Designing a nanobody against a Gemmatimonadota chorismate mutase

Our target is a chorismate mutase from Gemmatimonadota, an enzyme of the kind that converts chorismate to prephenate. The site is largely helical, with many charged side chains and a few hydrophobic ones.

Here is the target sequence: MPEEEGEGAGDARRRLDDLRERIETLDDELIRLMGARREAVLEVGRLKRDLGLPVMDPAREARVVRRAAERARSQGVDEEMTRDVIWRIIASARETQEGERGWGPPDYPSRDTGSEDG

And here is the starting nanobody: QVQLQESGGGLVQAGSSLRLACAATGSIFRIEYMGWYRQAPGKQRGMVAIINYGGSTYYADSVKGRFTISRDNAKNTVYLQMNSLKPEDTATYYCHAVVGSPDPNSDDVTEYWGQGTQVTVSS

The predicted pose of the binder on its target:
């Protein structure tokens, strides 16, 4: 019986390790998707500047957050957590656009970037 | 229908403080964003500060560290504390609210603007 008990504990340990690796892979995909989203938002901002449209669009941002909340509700994901996460992602994209003005050298020209909330 | 009522504007000397308030009344399900924009003569209306339902804030660079936006969700009211006022802060300040549809399956919103309150900062 020791082989079965040792095998059982080793199987549980292997399952735990596999699940931890799975979580890490999922986290990597989350980061990749955040990066892809950021690239799209920056391109939208450039187009807004070309069209003379305002960079700040709270109504559009609100629609993005409300859509995400609806999707979270339909998927059984915590709705209020989702609102907070999406708002933070949107705010980060805005800070990056302004940060290029404040992060680069004092004489570094601002790239045409903008914020799109979805 | 939602109505926005602003208060707190005035004429002050540079270095002074003012506190603006904007109360939203009417048929309100959820105000997703409230905030302040300003427009000086000959300039376009620009964002000053916004705050979402959960309290996350965003400020124009020109007012960071001097202005503070806060929100009282129970009163549907937003406040703008303006410290260390400068002549370039002279403008009409407009309250803005983005109100969500009561339909939880809709992402629709409606925007409302106040009539504006004058802030004048003399040298």
């Amino acid at each position: 019986m020791p082989e079965e008990e040792g095998e059982g504990a080793g199987d549980a340990r292997r399952r735990l390790d596999d699940l931890r690796e799975r979580i890490e892979t999922l986290d990597d995909e989350l980061i990749r998707l955040m990066g892809a989203r950021r690239e799209a938002v920056l391109e939208v901002g450039r187009l807004k500047r070309d069209l003379g449209l305002p960079v700040m669009d709270p109504a559009r941002e609100a629609r993005v957050v409300r859509r995400a909340a609806e999707r979270a509700r339909s998927q059984g994901v915590d709705e209020e957590m989702t609102r907070d996460v999406i708002w933070r992602i949107i705010a980060s994209a805005r800070e990056t656009q302004e940060g290029e003005r404040g992060w680069g050298p004092p004489d570094y020209p601002s790239r045409d970037t903008g914020s799109e909330d979805g | 229908q939602v109505q926005l009522q602003e208060s707190g504007g005035g004429l002050v000397q540079a270095g002074s403080s003012l506190r603006l308030a904007c109360a939203a009344t009417g048929s309100i399900f959820r105000i997703e964003y409230m905030g302040w924009y300003r427009q000086a003569p000959g300039k376009q209306r620009g964002m000053v500060a916004i705050i979402n339902y959960g309290g996350s804030t965003y400020y124009a660079d020109s007012v960071k560290g001097r202005f503070t936006i806060s929100r009282d969700n129970a009163k549907n009211t937003v406040y703008l504390q303006m410290n260390s006022l400068k002549p370039e802060d002279t403008a009409t300040y407009y309250c803005h609210a983005v109100v969500g549809s009561p339909d939880p399956n809709s992402d629709d919103v409606t925007e409302y603007w106040g009539q504006g309150t004058q802030v004048t900062v003399s040298s």

Every structure and effect we discuss is computed, from a model's assessment of the interface, and none is measured. Numbering runs sequentially along each chain, without an antibody scheme.

At the start, the binder's CDR3 lies along target P58, A59, R63, R66 and R67, while CDR1 and CDR2 both reach target W87. Substitutions are always in the binder, and we compare each variant with the baseline, the best design so far.

We begin with F29Q/V98W/V109Y. If tested, it should come out far behind the baseline. Beforehand, binder F29 only grazes target R66, V98 rests on target P58 and A59, and V109 rests on target A59 and R63. Afterwards, the nanobody cannot be placed reliably. Large rings may not fit where the valines sit against the helix, though we cannot single out one substitution.

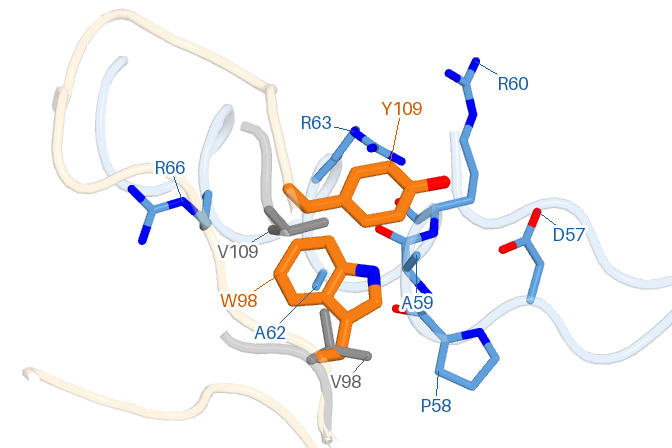
V98W and V109Y are laid onto the earlier pose near target P58, A59 and R63, with old side chains gray, new ones orange and target residues blue. Only one of the repeated predictions is pictured each time, with dashes for its possible hydrogen bonds; only those that persist from model to model count as bonds in the text.

The Y33V/N52A variant is predicted to bind the target better. In CDR1, Y33 touches target P58, E61, A62 and W87, and valine keeps just the hydrophobic partners, P58 and W87. In CDR2, alanine meets target W87 as asparagine does. Smaller nonpolar groups may suit the surroundings of this tryptophan, but the credit belongs to the pair. Both enter the baseline.

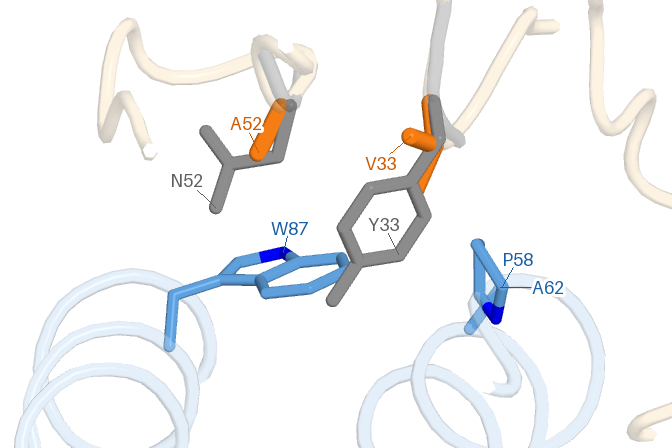
Y33V/N52A is shown near target P58, A62 and W87, with the old binder laid onto the new pose.

Owing to D107E/V109D, the complex is expected to weaken sharply. In the baseline's CDR3, D107 lies against target R63, R66 and R67, and V109 against target A59 and R63. The variant has no dependable pose, so nearby arginines do not guarantee that acids are welcome. One possible cost is stripping water from a carboxylate beside the methyl group of target A59.

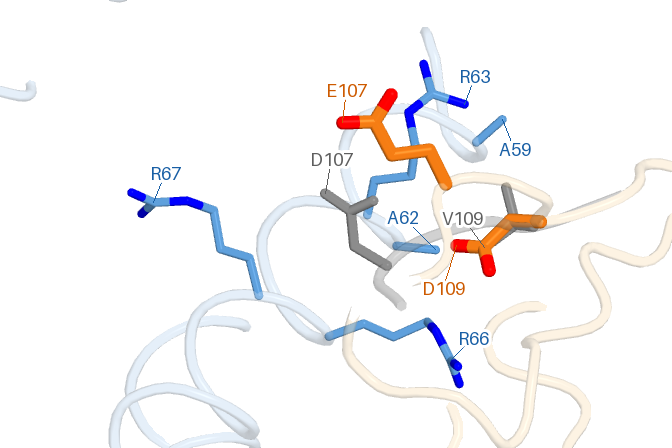
D107E/V109D is laid onto the earlier pose near target A59, R63, R66 and R67.

All told, the I50Q variant should bind about as strongly as the baseline. This CDR2 isoleucine only brushes target M56, E61 and R94. Glutamine, in a shifted pose, meets target P58 and hydrogen bonds to R94. The new bond may simply repay the cost of taking an amide out of water. We keep isoleucine.

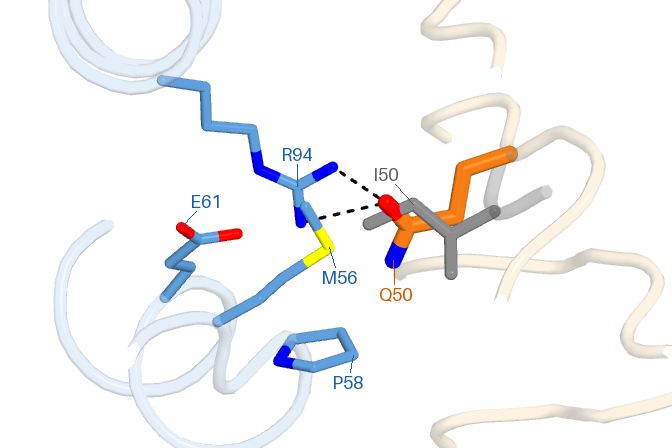
I50Q is shown with target M56, P58, E61 and R94.

If R30E/E32D/A52V is tested, it should fall behind the baseline. In CDR1, position 30 trades its salt bridge to target E80 for bridges to R66 and R83. The shorter D32, however, loses its bridges to those same target arginines, keeping only A62. Binder V52 still meets target W87. As the pose shifts, binder I50 gains target M56, but binder D103 loses a backbone hydrogen bond to target R66. The lost contacts seem to outweigh the new ones.

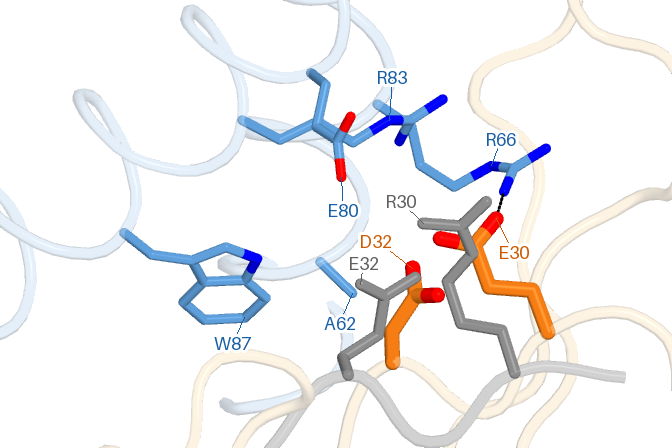
R30E and E32D are shown with target A62, R66, E80 and R83.

The A52F variant is predicted to bind about as well as the baseline. Phenylalanine preserves the contact with target W87 and also reaches R94. There seems to be room for a ring here, but no reward for it, and alanine stays.

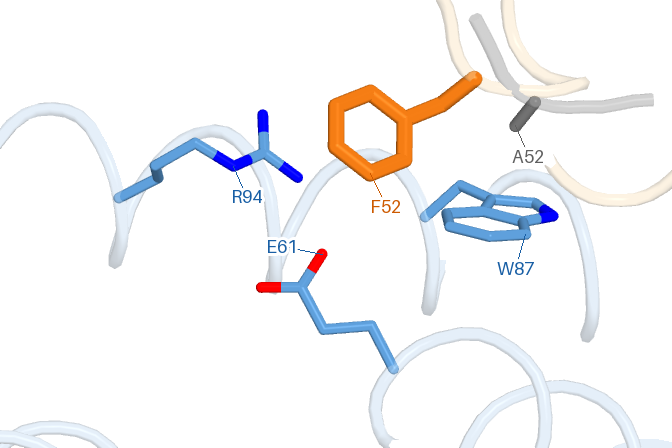
A52F is shown with target E61, W87 and R94.

With T110V, the modelled complex holds together much as before. Neither side chain at this CDR3 position makes a lasting target contact, which may be why losing the hydroxyl matters little. Binder I50 picks up target M56, but the baseline is unchanged.

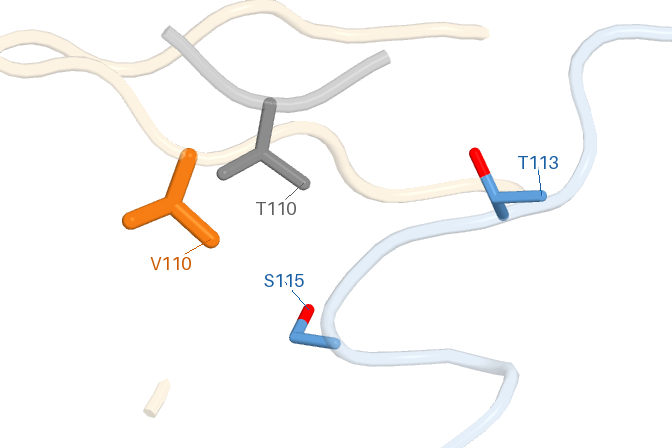
T110V is shown with target T113 and S115.

All told, the E32W variant is predicted to bind far more weakly. Binder E32 lies against target A62 and R66 and forms salt bridges with R66 and R83. With tryptophan, no reliable pose emerges. This single substitution removes the charge and adds bulk, and either could be responsible. Together with the earlier variant containing E32D, it suggests that glutamate's charge and reach both suit this spot.

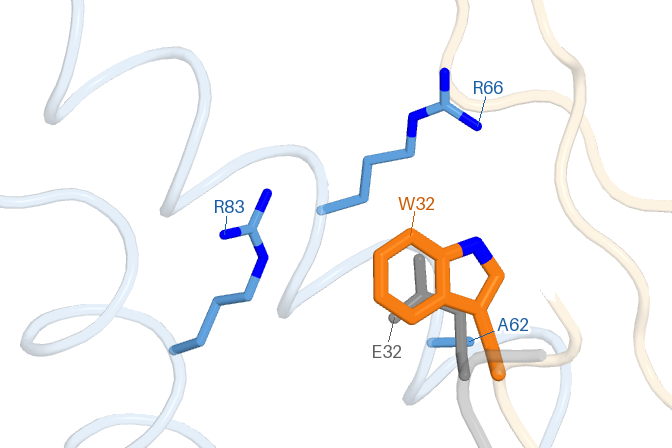
E32W is shown with target A62, R66 and R83.

If we test Y58R/Y59S/S106K, it should come out level with the baseline. In CDR2, Y58 contacts target M56 and R94 and hydrogen bonds to E98. Arginine, in a shifted pose, bridges to target E61 but sits against the like-charged R94, plausibly an even trade. Binder position 59 has no stable contact either way. Position 106 keeps its hydrogen bond to target R66, made through the backbone. We carry none of these forward.

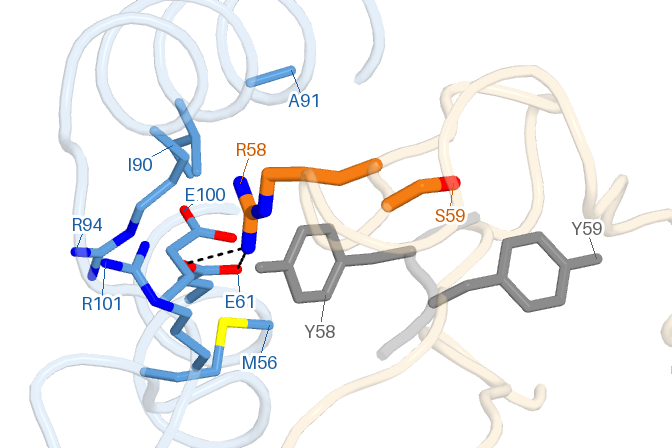
Y58R and Y59S are shown with target M56, E61 and R94.

The D107W variant binds better in the prediction and becomes the baseline. The binder's aspartate touches target R63, R66 and R67, whereas tryptophan settles on R67 alone. An indole can lie along an arginine and attract its positive charge through the ring face, so one broad contact may be worth more here than the aspartate's scattered ones.

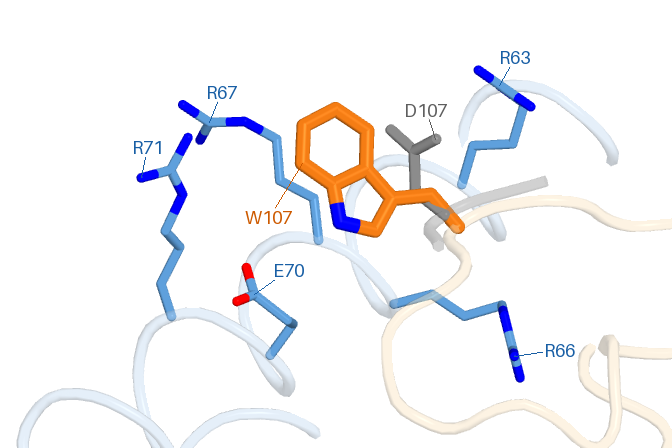
D107W is shown with target R63, R66, R67 and R71.

Owing to G100E, the complex is expected to strengthen. This CDR3 glycine hardly reaches target R66, while glutamate lies against it and forms salt bridges with both R66 and R83. The pose adjusts: binder E32 leaves target R66 and gains packing and a hydrogen bond with W87, and binder V98 gains target A62. The added acid appears to satisfy the arginines while freeing its neighbour for another role. E100 joins the baseline.

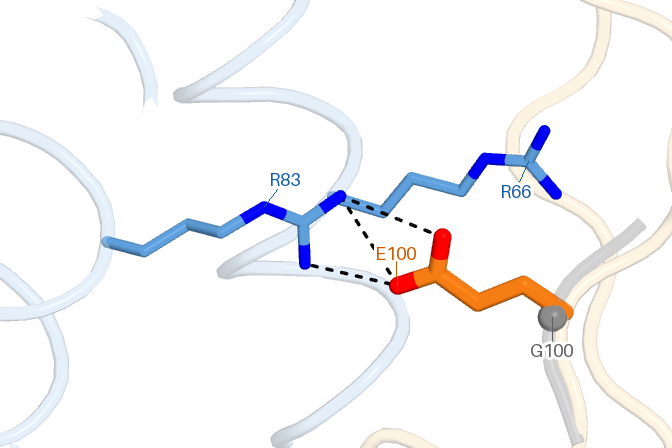
G100E is shown with target R66 and R83, with the old binder laid onto the new pose.

All told, P104E/W107D should make little difference to binding. Binder position 104 only skims target R66, E70 and R73, as proline or as glutamate. Binder W107 now contacts target R63, R67 and R71, and aspartate retains the first two. The pose shifts, and binder S101 gains a hydrogen bond to target R66, perhaps offsetting the lost ring. The baseline stands.

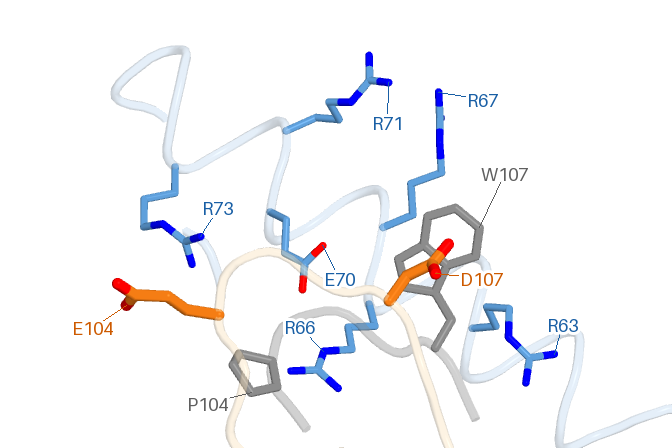
P104E/W107D is shown with target R63, R67, E70, R71 and R73.

If R30Y is tested, it should trail the baseline. Binder R30 rests on target R83, despite their like charges, and forms a salt bridge with target E80. Tyrosine keeps the R83 contact in a shifted pose but loses the bridge. The variant containing R30E also loses it, so pairing with E80 seems worth the nearby repulsion.

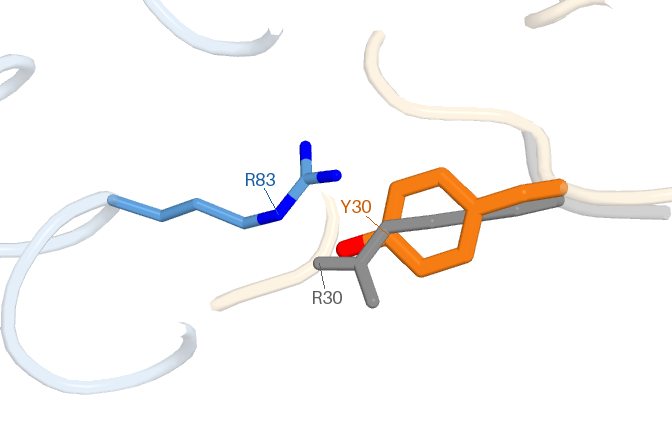
R30Y is shown beside target R83, with the old binder laid onto the new pose.

The P104L/S106T/E111Y variant is predicted to bind far worse. In the baseline's CDR3, P104 is peripheral, S106 makes a backbone hydrogen bond to target R66, and E111 rests on target A59. The variant gives no trustworthy pose, so contacts cannot settle the cause. Crowding at A59 and a changed loop shape are both possible.

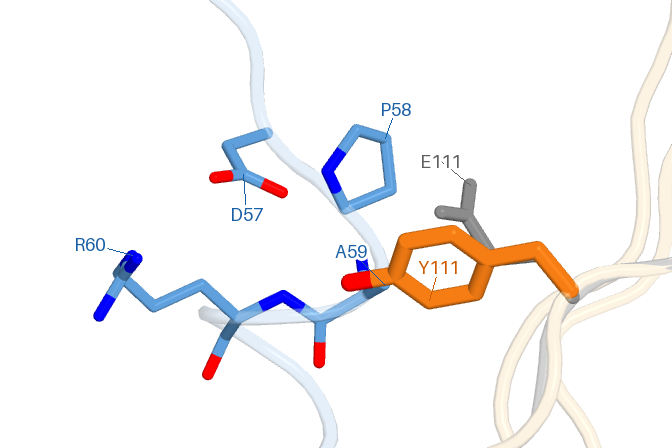
E111Y is laid onto the earlier pose near target D57, P58, A59 and R60.

With G54R/D108A, the complex should be about as stable as before. In CDR2, glycine scarcely meets target D84, whereas arginine forms salt bridges with E80 and D84. Meanwhile the pose moves, binder position 108 loses its backbone hydrogen bond to target R66, and binder W107 leaves target R63. Gains in one loop may cancel losses in the other, and we keep neither substitution.

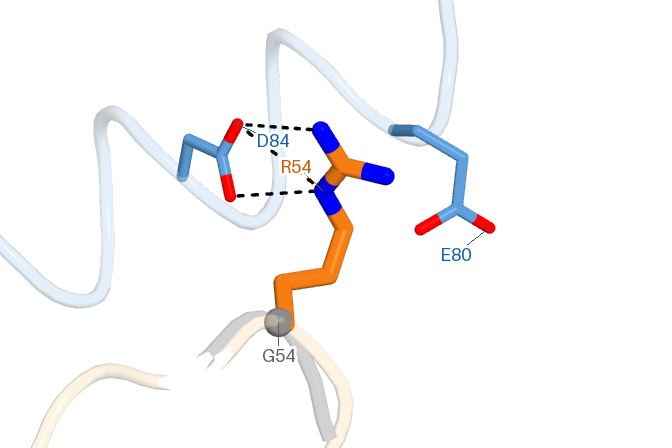
G54R is shown with target E80 and D84.

All told, the W107D variant is expected to bind much like the baseline. Tryptophan's packing against target R63, R67 and R71 gives way to faint contacts with R63, R66 and R67, and binder D108 loses its backbone bond to target R66. These losses do not explain a level outcome. Perhaps the ring's earlier advantage fades once binder E100 holds the arginines. W107 stays.

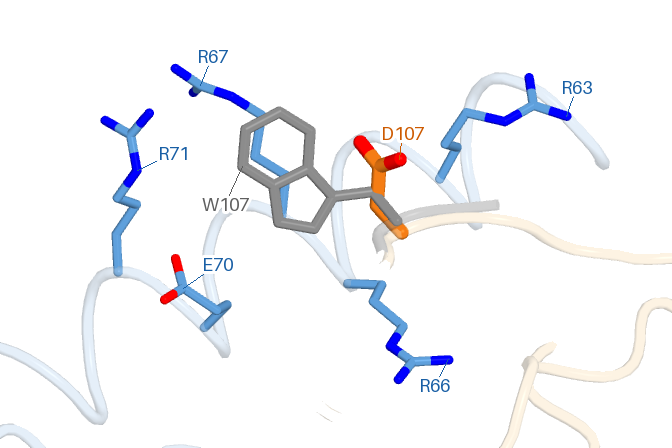
W107D is shown with target R63, R66, R67 and R71.

If A52S/S56I/Y58S is tested, it should come out ahead of the baseline. In CDR2, S56 only grazes target W87, while isoleucine fits against D84, W87 and R88 in a shifted pose. Binder S52 keeps the W87 contact. Binder S58 gives up tyrosine's contacts with target M56 and E98, but stays against R94 and hydrogen bonds to it. Fuller hydrophobic cover around target W87 is a plausible explanation, although no variant isolates it. We keep all three.

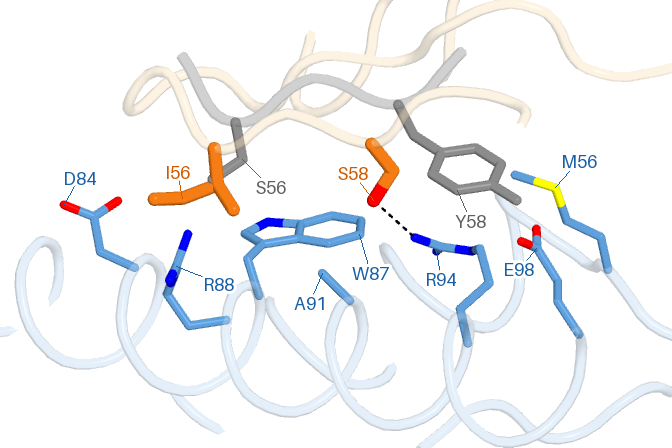
S56I and Y58S are shown with target D84, W87, R88 and R94.

That makes Y33V/N52S/S56I/Y58S/G100E/D107W the best design overall. It is predicted to bind far better than the starting nanobody, and its interface is modelled with confidence.

Here is its sequence: QVQLQESGGGLVQAGSSLRLACAATGSIFRIEVMGWYRQAPGKQRGMVAIISYGGITSYADSVKGRFTISRDNAKNTVYLQMNSLKPEDTATYYCHAVVESPDPNSWDVTEYWGQGTQVTVSS

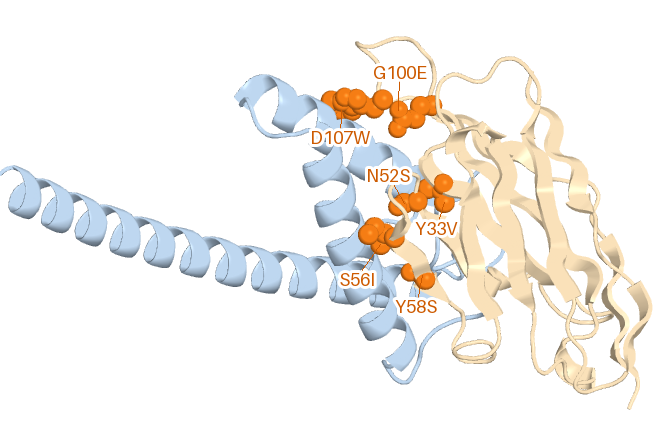
The whole final complex is shown with the target pale blue, the binder pale orange and the side chains that differ from the start as orange spheres.

So what does this target want? The predictions favor glutamates at binder positions 32 and 100, facing target R83 and, for E100, R66 as well. They favor an arginine at binder position 30 to pair with target E80, and a CDR3 that offers backbone hydrogen bonds to target R66. Around target W87, they favor the binder's V33 and I56, both nonpolar, in combination with S52 and with S58 bonding to target R94. Binder position 52 tolerates different sizes, and tryptophan at 107, against target R67, helps before E100 is present but seems optional afterwards.

The predictions also favor keeping the binder's compact V98 and V109, along with E111, against target A59, since every variant altering them fares far worse, though always with several substitutions at once. They argue against a bulky ring at binder position 32, against giving up R30, and against counting on new salt bridges when existing contacts with target R66 are lost without replacement.